Engineer: The target is the C-terminal domain-containing protein of a bacterial IS116/IS110/IS902 transposase, possibly just one domain of it. Its sequence is: MPFEDKVIRLCTIPGVDRVTAWGLLAEIGLNMDQFPSSAHLASWACLCPGSFESAGKRLSGKMRKGNVSLRRCLSQAAWAISMMKNNYLSALYRRIAARRGAKRAVMAVAHALLVIAYHMLKRKEDYRELGADHFDRIDVNRIRRSLVNRLERLGHKVTLEPLAQTA

The starting minibinder, with 83 residues, is: DDFDDFDDDDIDEFFDDEDEDLKELIEAIELLADIPMAPRPGDPDFDPEMLEEYRRAYKRLWRFLGDDDFDDDWFDDFFGDDQ

In silico complex, binder last:
Amino acid sequence: MPFEDKVIRLCTIPGVDRVTAWGLLAEIGLNMDQFPSSAHLASWACLCPGSFESAGKRLSGKMRKGNVSLRRCLSQAAWAISMMKNNYLSALYRRIAARRGAKRAVMAVAHALLVIAYHMLKRKEDYRELGADHFDRIDVNRIRRSLVNRLERLGHKVTLEPLAQTA
Amino acid sequence: DDFDDFDDDDIDEFFDDEDEDLKELIEAIELLADIPMAPRPGDPDFDPEMLEEYRRAYKRLWRFLGDDDFDDDWFDDFFGDDQ
Repeated sequence: MPFEDKVIRLCTIPGVDRVTAWGLLAEIGLNMDQFPSSAHLASWACLCPGSFESAGKRLSGKMRKGNVSLRRCLSQAAWAISMMKNNYLSALYRRIAARRGAKRAVMAVAHALLVIAYHMLKRKEDYRELGADHFDRIDVNRIRRSLVNRLERLGHKVTLEPLAQTA
Repeated sequence: DDFDDFDDDDIDEFFDDEDEDLKELIEAIELLADIPMAPRPGDPDFDPEMLEEYRRAYKRLWRFLGDDDFDDDWFDDFFGDDQ
């Protein structure tokens, strides 16, 4: 089975089931070497606005059936991710959607899925989950530092201890 | 557009659109999408110059989303080194 190991690998991505993984591989093939970068793959798949320059032809407003099928697979996976709450990609969706709207967020996640899949297949690695709190941790550190700075400007020496930090 | 009405034709229309905001978002996401797969210090494929590219990608996304205060200290801690 030439696809089975790759299907299993792709299914480690949240929101990607076997049907989605088969759909991705059926469209992009087994050989990531034909795409020098993830940006070339994304352009070939027409997941980059205003740039459909693969095989020397621009397909503005109309796509080859293979690219359409790939975009549908990725969009359906991105949609599934948009309803999840416990992973990095769903956190990415929510941060973008809150600021720029759900449609742009789904498209950004669909693009991210293709980039991640490219690197997983090229490096032969399973997906590594960063956690749903990834962006919140960045925000929390900024807020914490701001509050500490304000207290120090008021003349206090500040020491912080985490409430419960054992894993 | 309403999220409930979102379908494959809407997606195709957006990718054919010359939406400058979407283009900027996709460019900022390109490297951020790789963060889950990014090598860390000590990994065989680790490249210190790519850390600065990832830092710039976070800052680009923060600026695009209107989040002006990207925390460089968080970034340095998350990737494990100031070197």

What is the site like?

Analyst: It is a mostly helical surface, rich in arginine, with hydrophobic and aromatic side chains among the charges. All structures and binding outcomes here are computed predictions, not measurements.

Engineer: Each mutant is compared with the best design so far, the template, and every replacement is in the binder. What does F6→Y + D10→Y + W62→N do?

Analyst: It is strongly disfavored by the calculation. W62, in the third helix, lies against target R95, F135 and I138, whereas asparagine only hydrogen-bonds to R95. Y6 loses the loop's contact with target V106, and Y10 finds no lasting partner. Losing the large ring may matter, but its effect is not isolated.

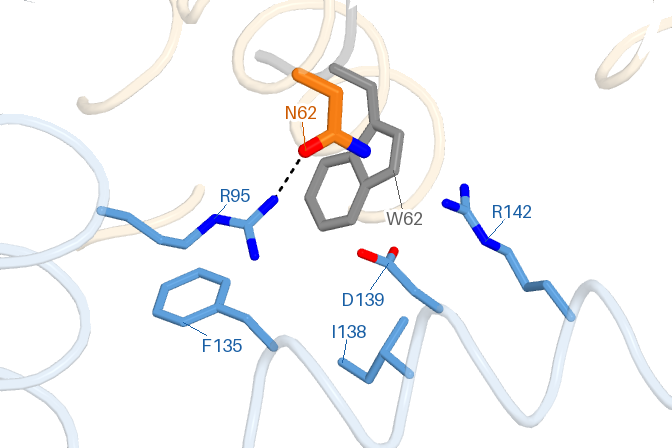
W62→N near target R95, F135 and I138, with the old side chain gray, the new one orange and target residues blue. In every panel, a dashed line is a polar contact in that particular model; the description keeps to bonds found in a majority of the models.

Engineer: What about M37→Q?

Analyst: The modelled interaction gets much weaker, and the binder cannot be placed reliably. At the end of the second helix, M37 nestles among target H119, M120, E125 and Y127. Glutamine is similar in length but polar, which suggests that this spot needs a hydrophobic side chain.

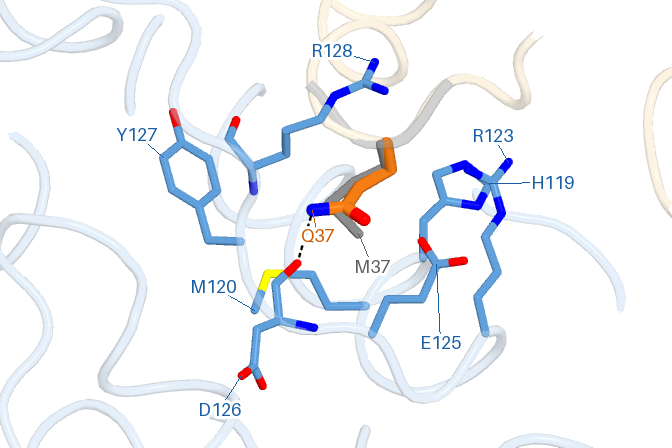
M37→Q beside target H119, M120 and Y127.

Engineer: And E30→M?

Analyst: That is expected to enhance affinity, and it becomes the template. The glutamate, in the second helix, hydrogen-bonds to target S38, H111 and the backbone of A39. Methionine gives up those bonds and rests against A39, A42, H111 and V115. This largely nonpolar patch probably suits it better than a charge that is costly to strip of water.

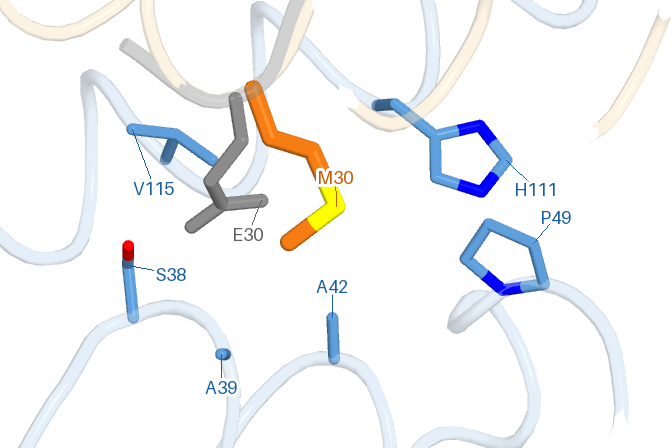
E30→M among target S38, A39, A42, H111 and V115.

Engineer: How does F6→L + L22→F + A38→S fare?

Analyst: It is predicted to destabilize the complex. F22, in the second helix, meets target R104 and M107 just as leucine does. L6 gains a backbone hydrogen bond to target R72, but binder S38 loses the one alanine makes to R128. Binder D67 also parts from target R95 and R99. The blame could lie with any of the replacements.

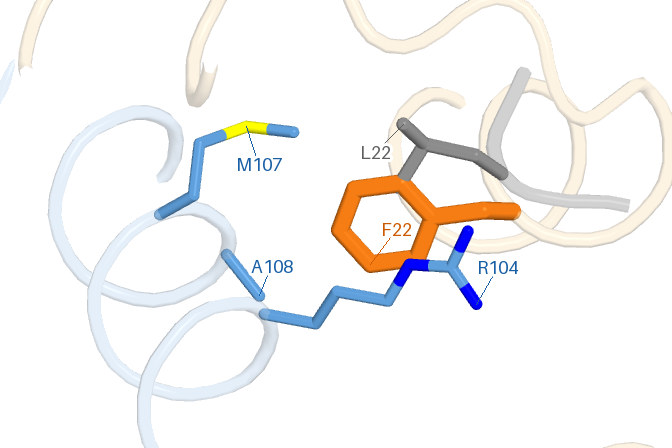
L22→F next to target R104, M107 and A108.

Engineer: What happens with D5→V + F6→W + F70→W?

Analyst: Predicted affinity falls sharply. Position 5 stays unengaged, while W6 reaches target S75 and V106. In a later loop, W70 loses the phenylalanine's contact with target I138, and binder W62 and D68 let go of F135 and R142. Those losses may outweigh the gain near the N-terminus.

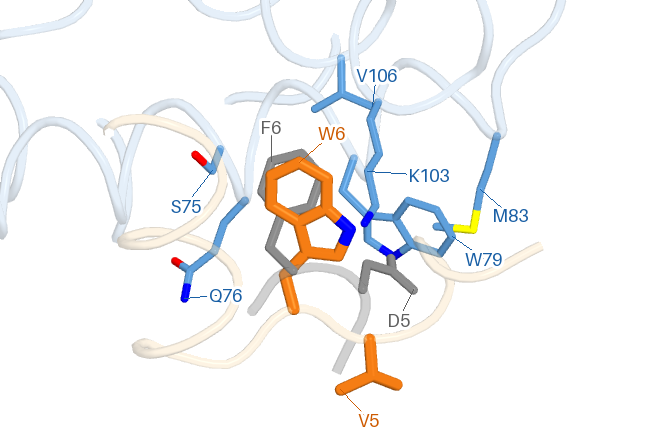
F6→W and D5→V, with target S75, W79 and V106.

Engineer: Take D67→I on its own.

Analyst: The calculation disfavors it heavily and yields no dependable binding arrangement. D67, in the loop after the third helix, forms salt bridges with target R95 and R99. Isoleucine cannot pair with their positive charges, a likely reason for the drop.

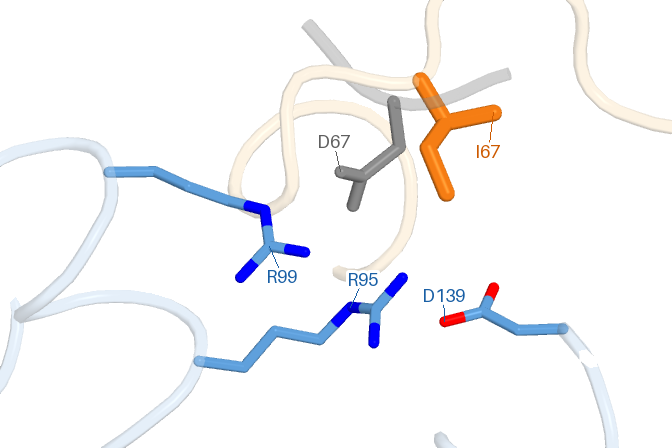
D67→I laid onto the earlier design's pose, near target R95 and R99.

Engineer: What does W74→F give?

Analyst: The modelled interaction gets weaker. From the fourth helix, tryptophan spans target H134, I138 and N141, while phenylalanine only grazes I138. The smaller ring seems unable to cover that surface, even though it is still aromatic.

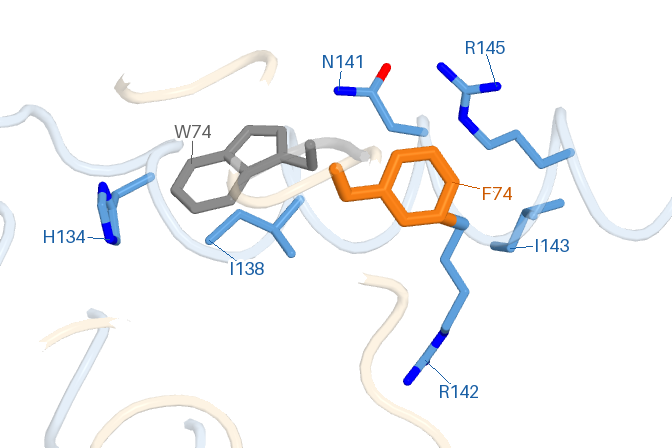
W74→F facing target H134, I138 and N141.

Engineer: And I29→W?

Analyst: It is expected to reduce affinity greatly, leaving the binder's position uncertain. I29, midway along the second helix, fits against target L92, A108 and A112. Tryptophan is probably too bulky there and would keep the helices from approaching closely.

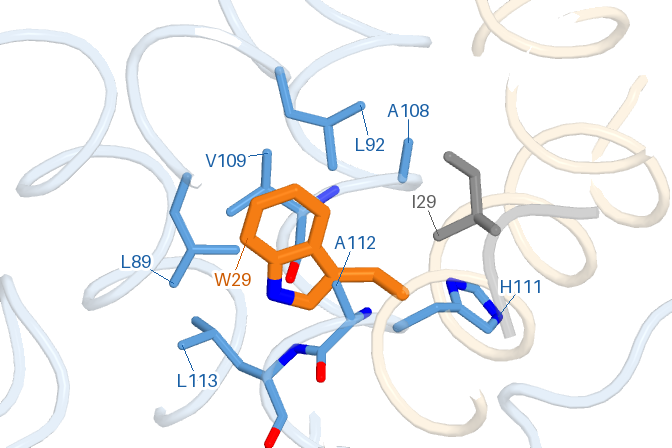
I29→W laid onto the earlier design's pose, among target L92, A108 and A112.

Engineer: How about L22→F + P36→Q + A38→S?

Analyst: This mutant is predicted to stabilize the complex, so all its replacements join M30 in the template. Q36 retains proline's contacts with target Y88 and L130, reaches I116, and adds hydrogen bonds to Y127 and the backbone of R128. F22 and binder S38 keep their predecessors' partners. Since those two also appear in the disfavored mutant with F6→L, glutamine is a plausible source of the gain, though it is never tested alone.

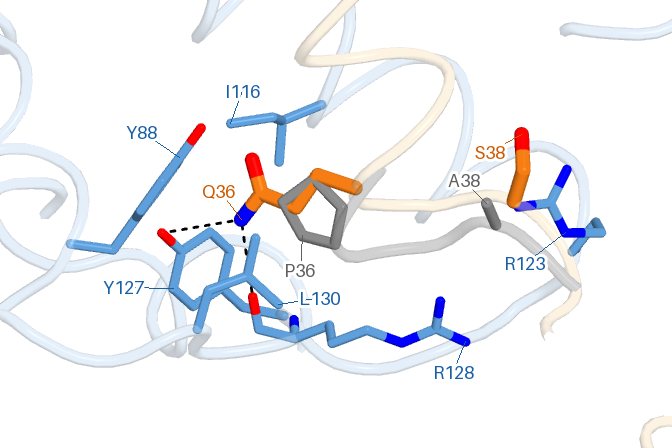
P36→Q and A38→S with target Y88, I116, Y127, R128 and L130.

Engineer: What is the effect of L65→F?

Analyst: The calculation disfavors it. L65, in the third helix, tucks between target L92, R95, I96 and F135. Phenylalanine keeps R95 and F135 but loses L92, I96 and the backbone hydrogen bond to R95. A flat ring apparently fits this recess less well than a branched chain.

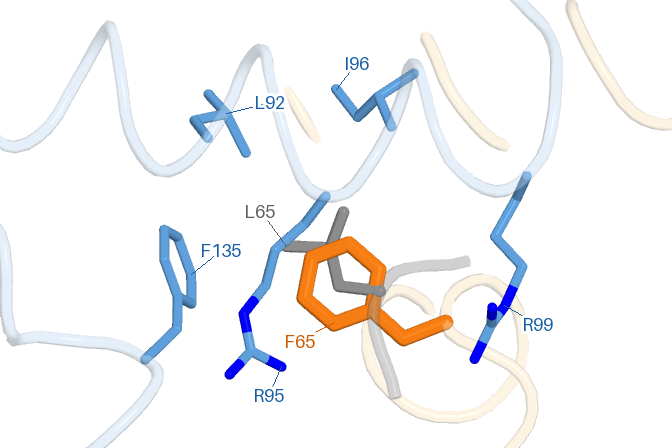
L65→F amid target L92, R95, I96 and F135.

Engineer: And Q36→M + S38→P + R40→N?

Analyst: The modelled interaction becomes far weaker. M36 trades glutamine's hydrogen bonds and packing for contact with target H119. P38, which has no backbone NH, loses the bond to target R128. N40 removes a positive charge near R128, but any relief seems small beside the disruption of this hydrogen-bonded turn.

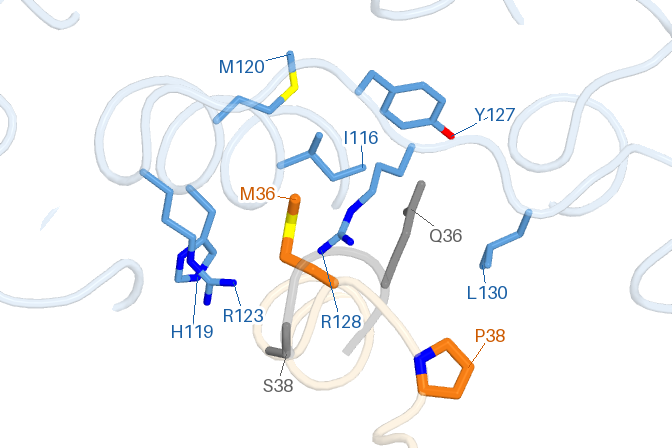
Q36→M and S38→P near target H119, Y127 and R128.

Engineer: What comes of L32→V + A33→L + D34→Y?

Analyst: A large loss of affinity is predicted, with no trustworthy placement of the binder. In the template's second helix, L32 touches target F135, A33 sits close against A112 and V115, and D34 hydrogen-bonds to target S38 and H119. Crowding at position 33 is plausible, but so is harm from shortening 32 or removing the carboxylate at 34.

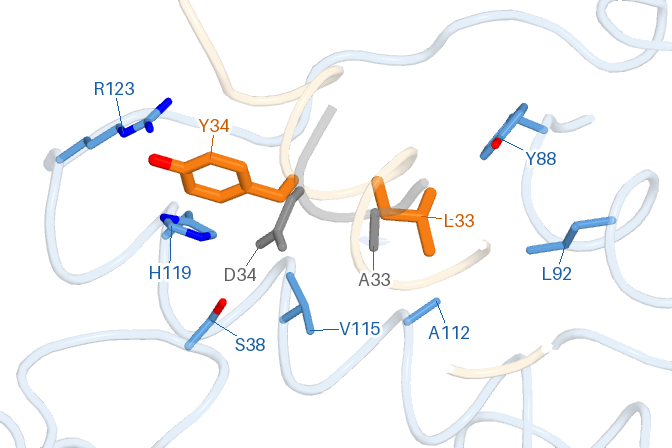
A33→L and D34→Y with target S38, A112, V115 and H119.

Engineer: What does D67→I do in the present template?

Analyst: It is again disfavored by the calculation, though less severely. The salt bridge to target R99 disappears, and isoleucine leans against R142 instead. Both backgrounds suggest that nonpolar contact is a poor substitute for charge pairing here.

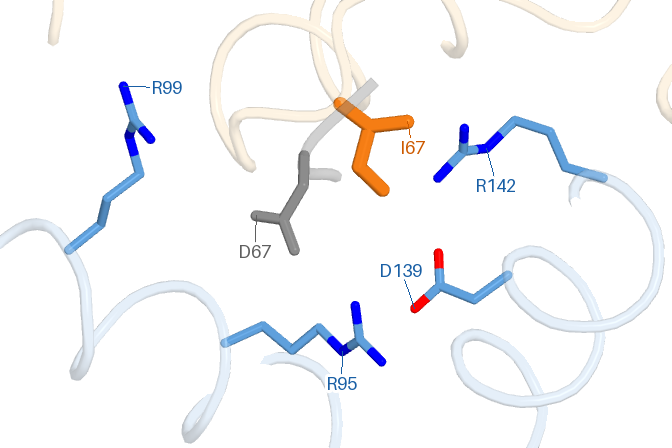
D67→I near target R95, R99 and R142.

Engineer: What about R63→E?

Analyst: Affinity is expected to drop. R63, in the third helix, only brushes target R100, and glutamate finds no regular partner. Binder L32 and L65 lose touch with target F135, but the direct contacts do not explain the result. Extra negative charge evidently need not help against an arginine-rich surface.

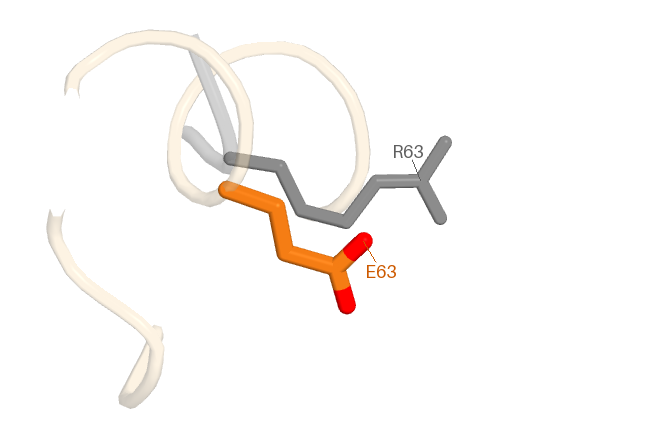
R63→E, with no target residue close enough to be drawn.

Engineer: And D69→L?

Analyst: It is predicted to destabilize the complex. This loop aspartate has only marginal contact with target R142, and leucine makes no persistent contact. Altered loop shape or lost long-range attraction could be responsible, but the local contacts leave the cause open.

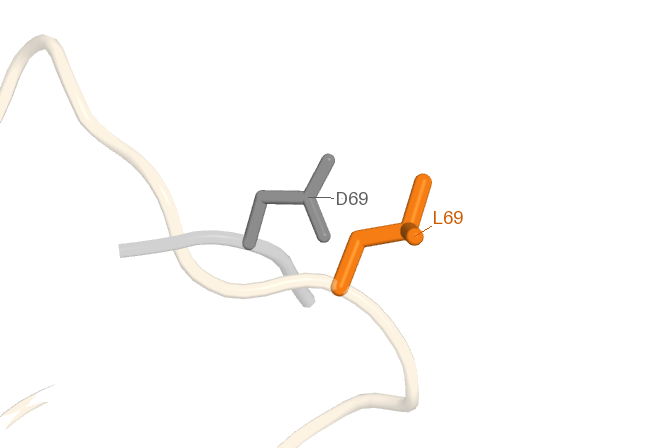
D69→L, with no target residue near enough to appear.

Engineer: How does I11→W + F22→I + D68→G compare?

Analyst: Predicted affinity is essentially unchanged, so the template stays. In the first helix, I11 touches target R71 and R72, whereas tryptophan spreads across L47, R71, M107, A110 and H111 and hydrogen-bonds to S75. Meanwhile I22 loses target M107, and G68 gives up the salt bridge to R142. Gains and losses may cancel.

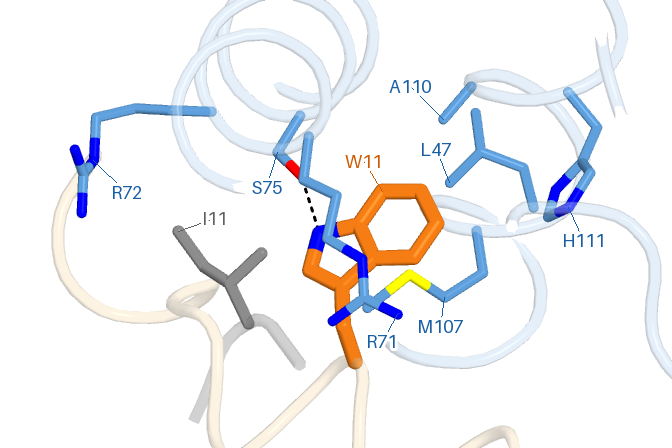
I11→W among target L47, R71, S75, M107, A110 and H111.

Engineer: What about F6→L + D71→G + F78→K?

Analyst: The modelled interaction weakens. L6 again makes a backbone hydrogen bond to target R72. However, glycine loses the hydrogen bonds from loop residue D71 to target N141 and the backbone of R142, and K78, in the fourth helix, loses the ring's contact with H134. A looser hold on that target helix is a reasonable, unconfirmed explanation.

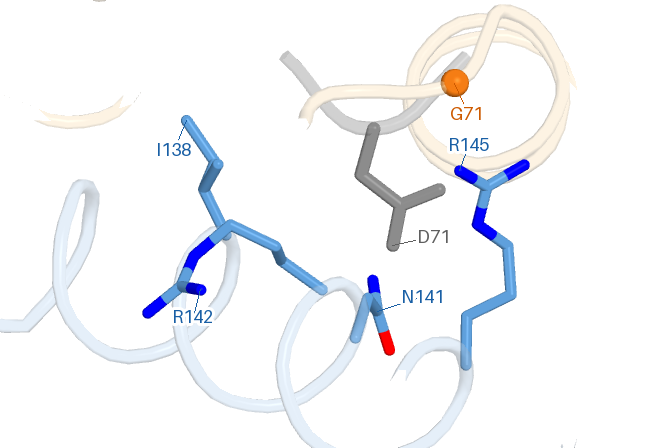
D71→G beside target N141, R142 and R145.

Engineer: And F15→E + R63→M + F64→E?

Analyst: That combination is expected to reduce affinity. F15, in the first helix, lies against target R71, M107, A110 and H111, while glutamate merely skims C46. M63 stays clear of the target, and E64 forms a salt bridge with R100. That new pairing may not make up for the lost aromatic packing.

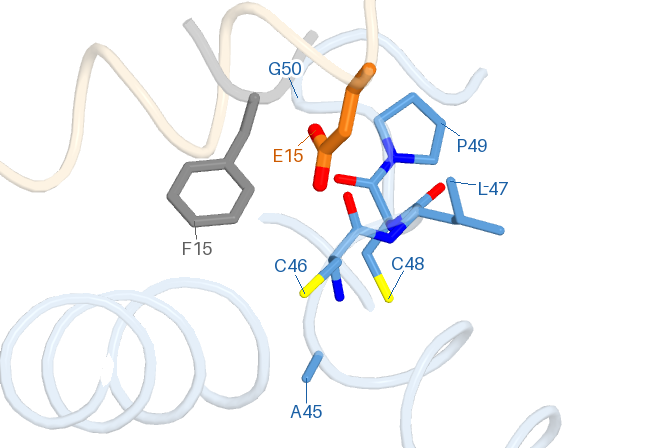
F15→E near target C46, L47 and P49, with the old binder laid onto the new pose.

Engineer: Which design comes out best overall?

Analyst: The one carrying L22→F + E30→M + P36→Q + A38→S. It is predicted to bind far more strongly than the start, with a confidently modelled interface. Its sequence is: DDFDDFDDDDIDEFFDDEDEDFKELIEAIMLLADIQMSPRPGDPDFDPEMLEEYRRAYKRLWRFLGDDDFDDDWFDDFFGDDQ

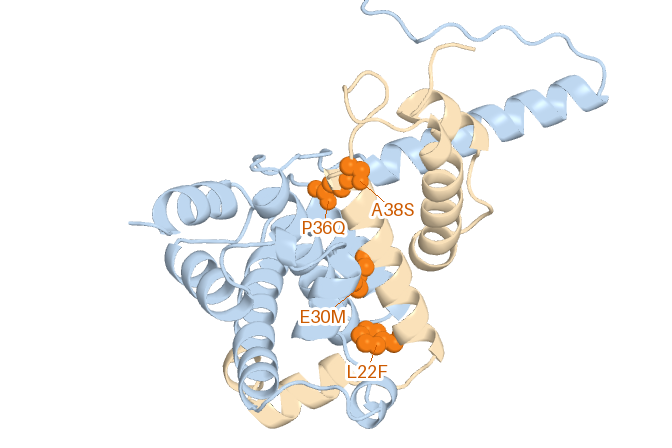
The whole final complex, with the target pale blue, the binder pale orange and side chains that differ from the start as orange spheres.

Engineer: So what does this target want from a binder?

Analyst: The predictions favor a closely fitted hydrophobic face on the binder's second helix. That means I29 against target L92, A108 and A112, M30 against H111 and V115, and M37 beside H119 and M120. Leucine is preferred at binder position 65, and tryptophan at 74, over target H134 and I138. Combined replacements also hint at keeping aromatic F15 and W62 and the small A33.

Polar groups are favored where they have definite partners: D67 with target R99 and, less certainly, Q36 with Y127 and R128, and D71 with N141 and R142. The predictions argue against bulkier rings at 29 or 65, a smaller ring at 74, glutamate at 30, glutamine at 37, and hydrophobic substitutes for D67 or D69. They also discourage adding acid simply because the target is basic, as at position 63.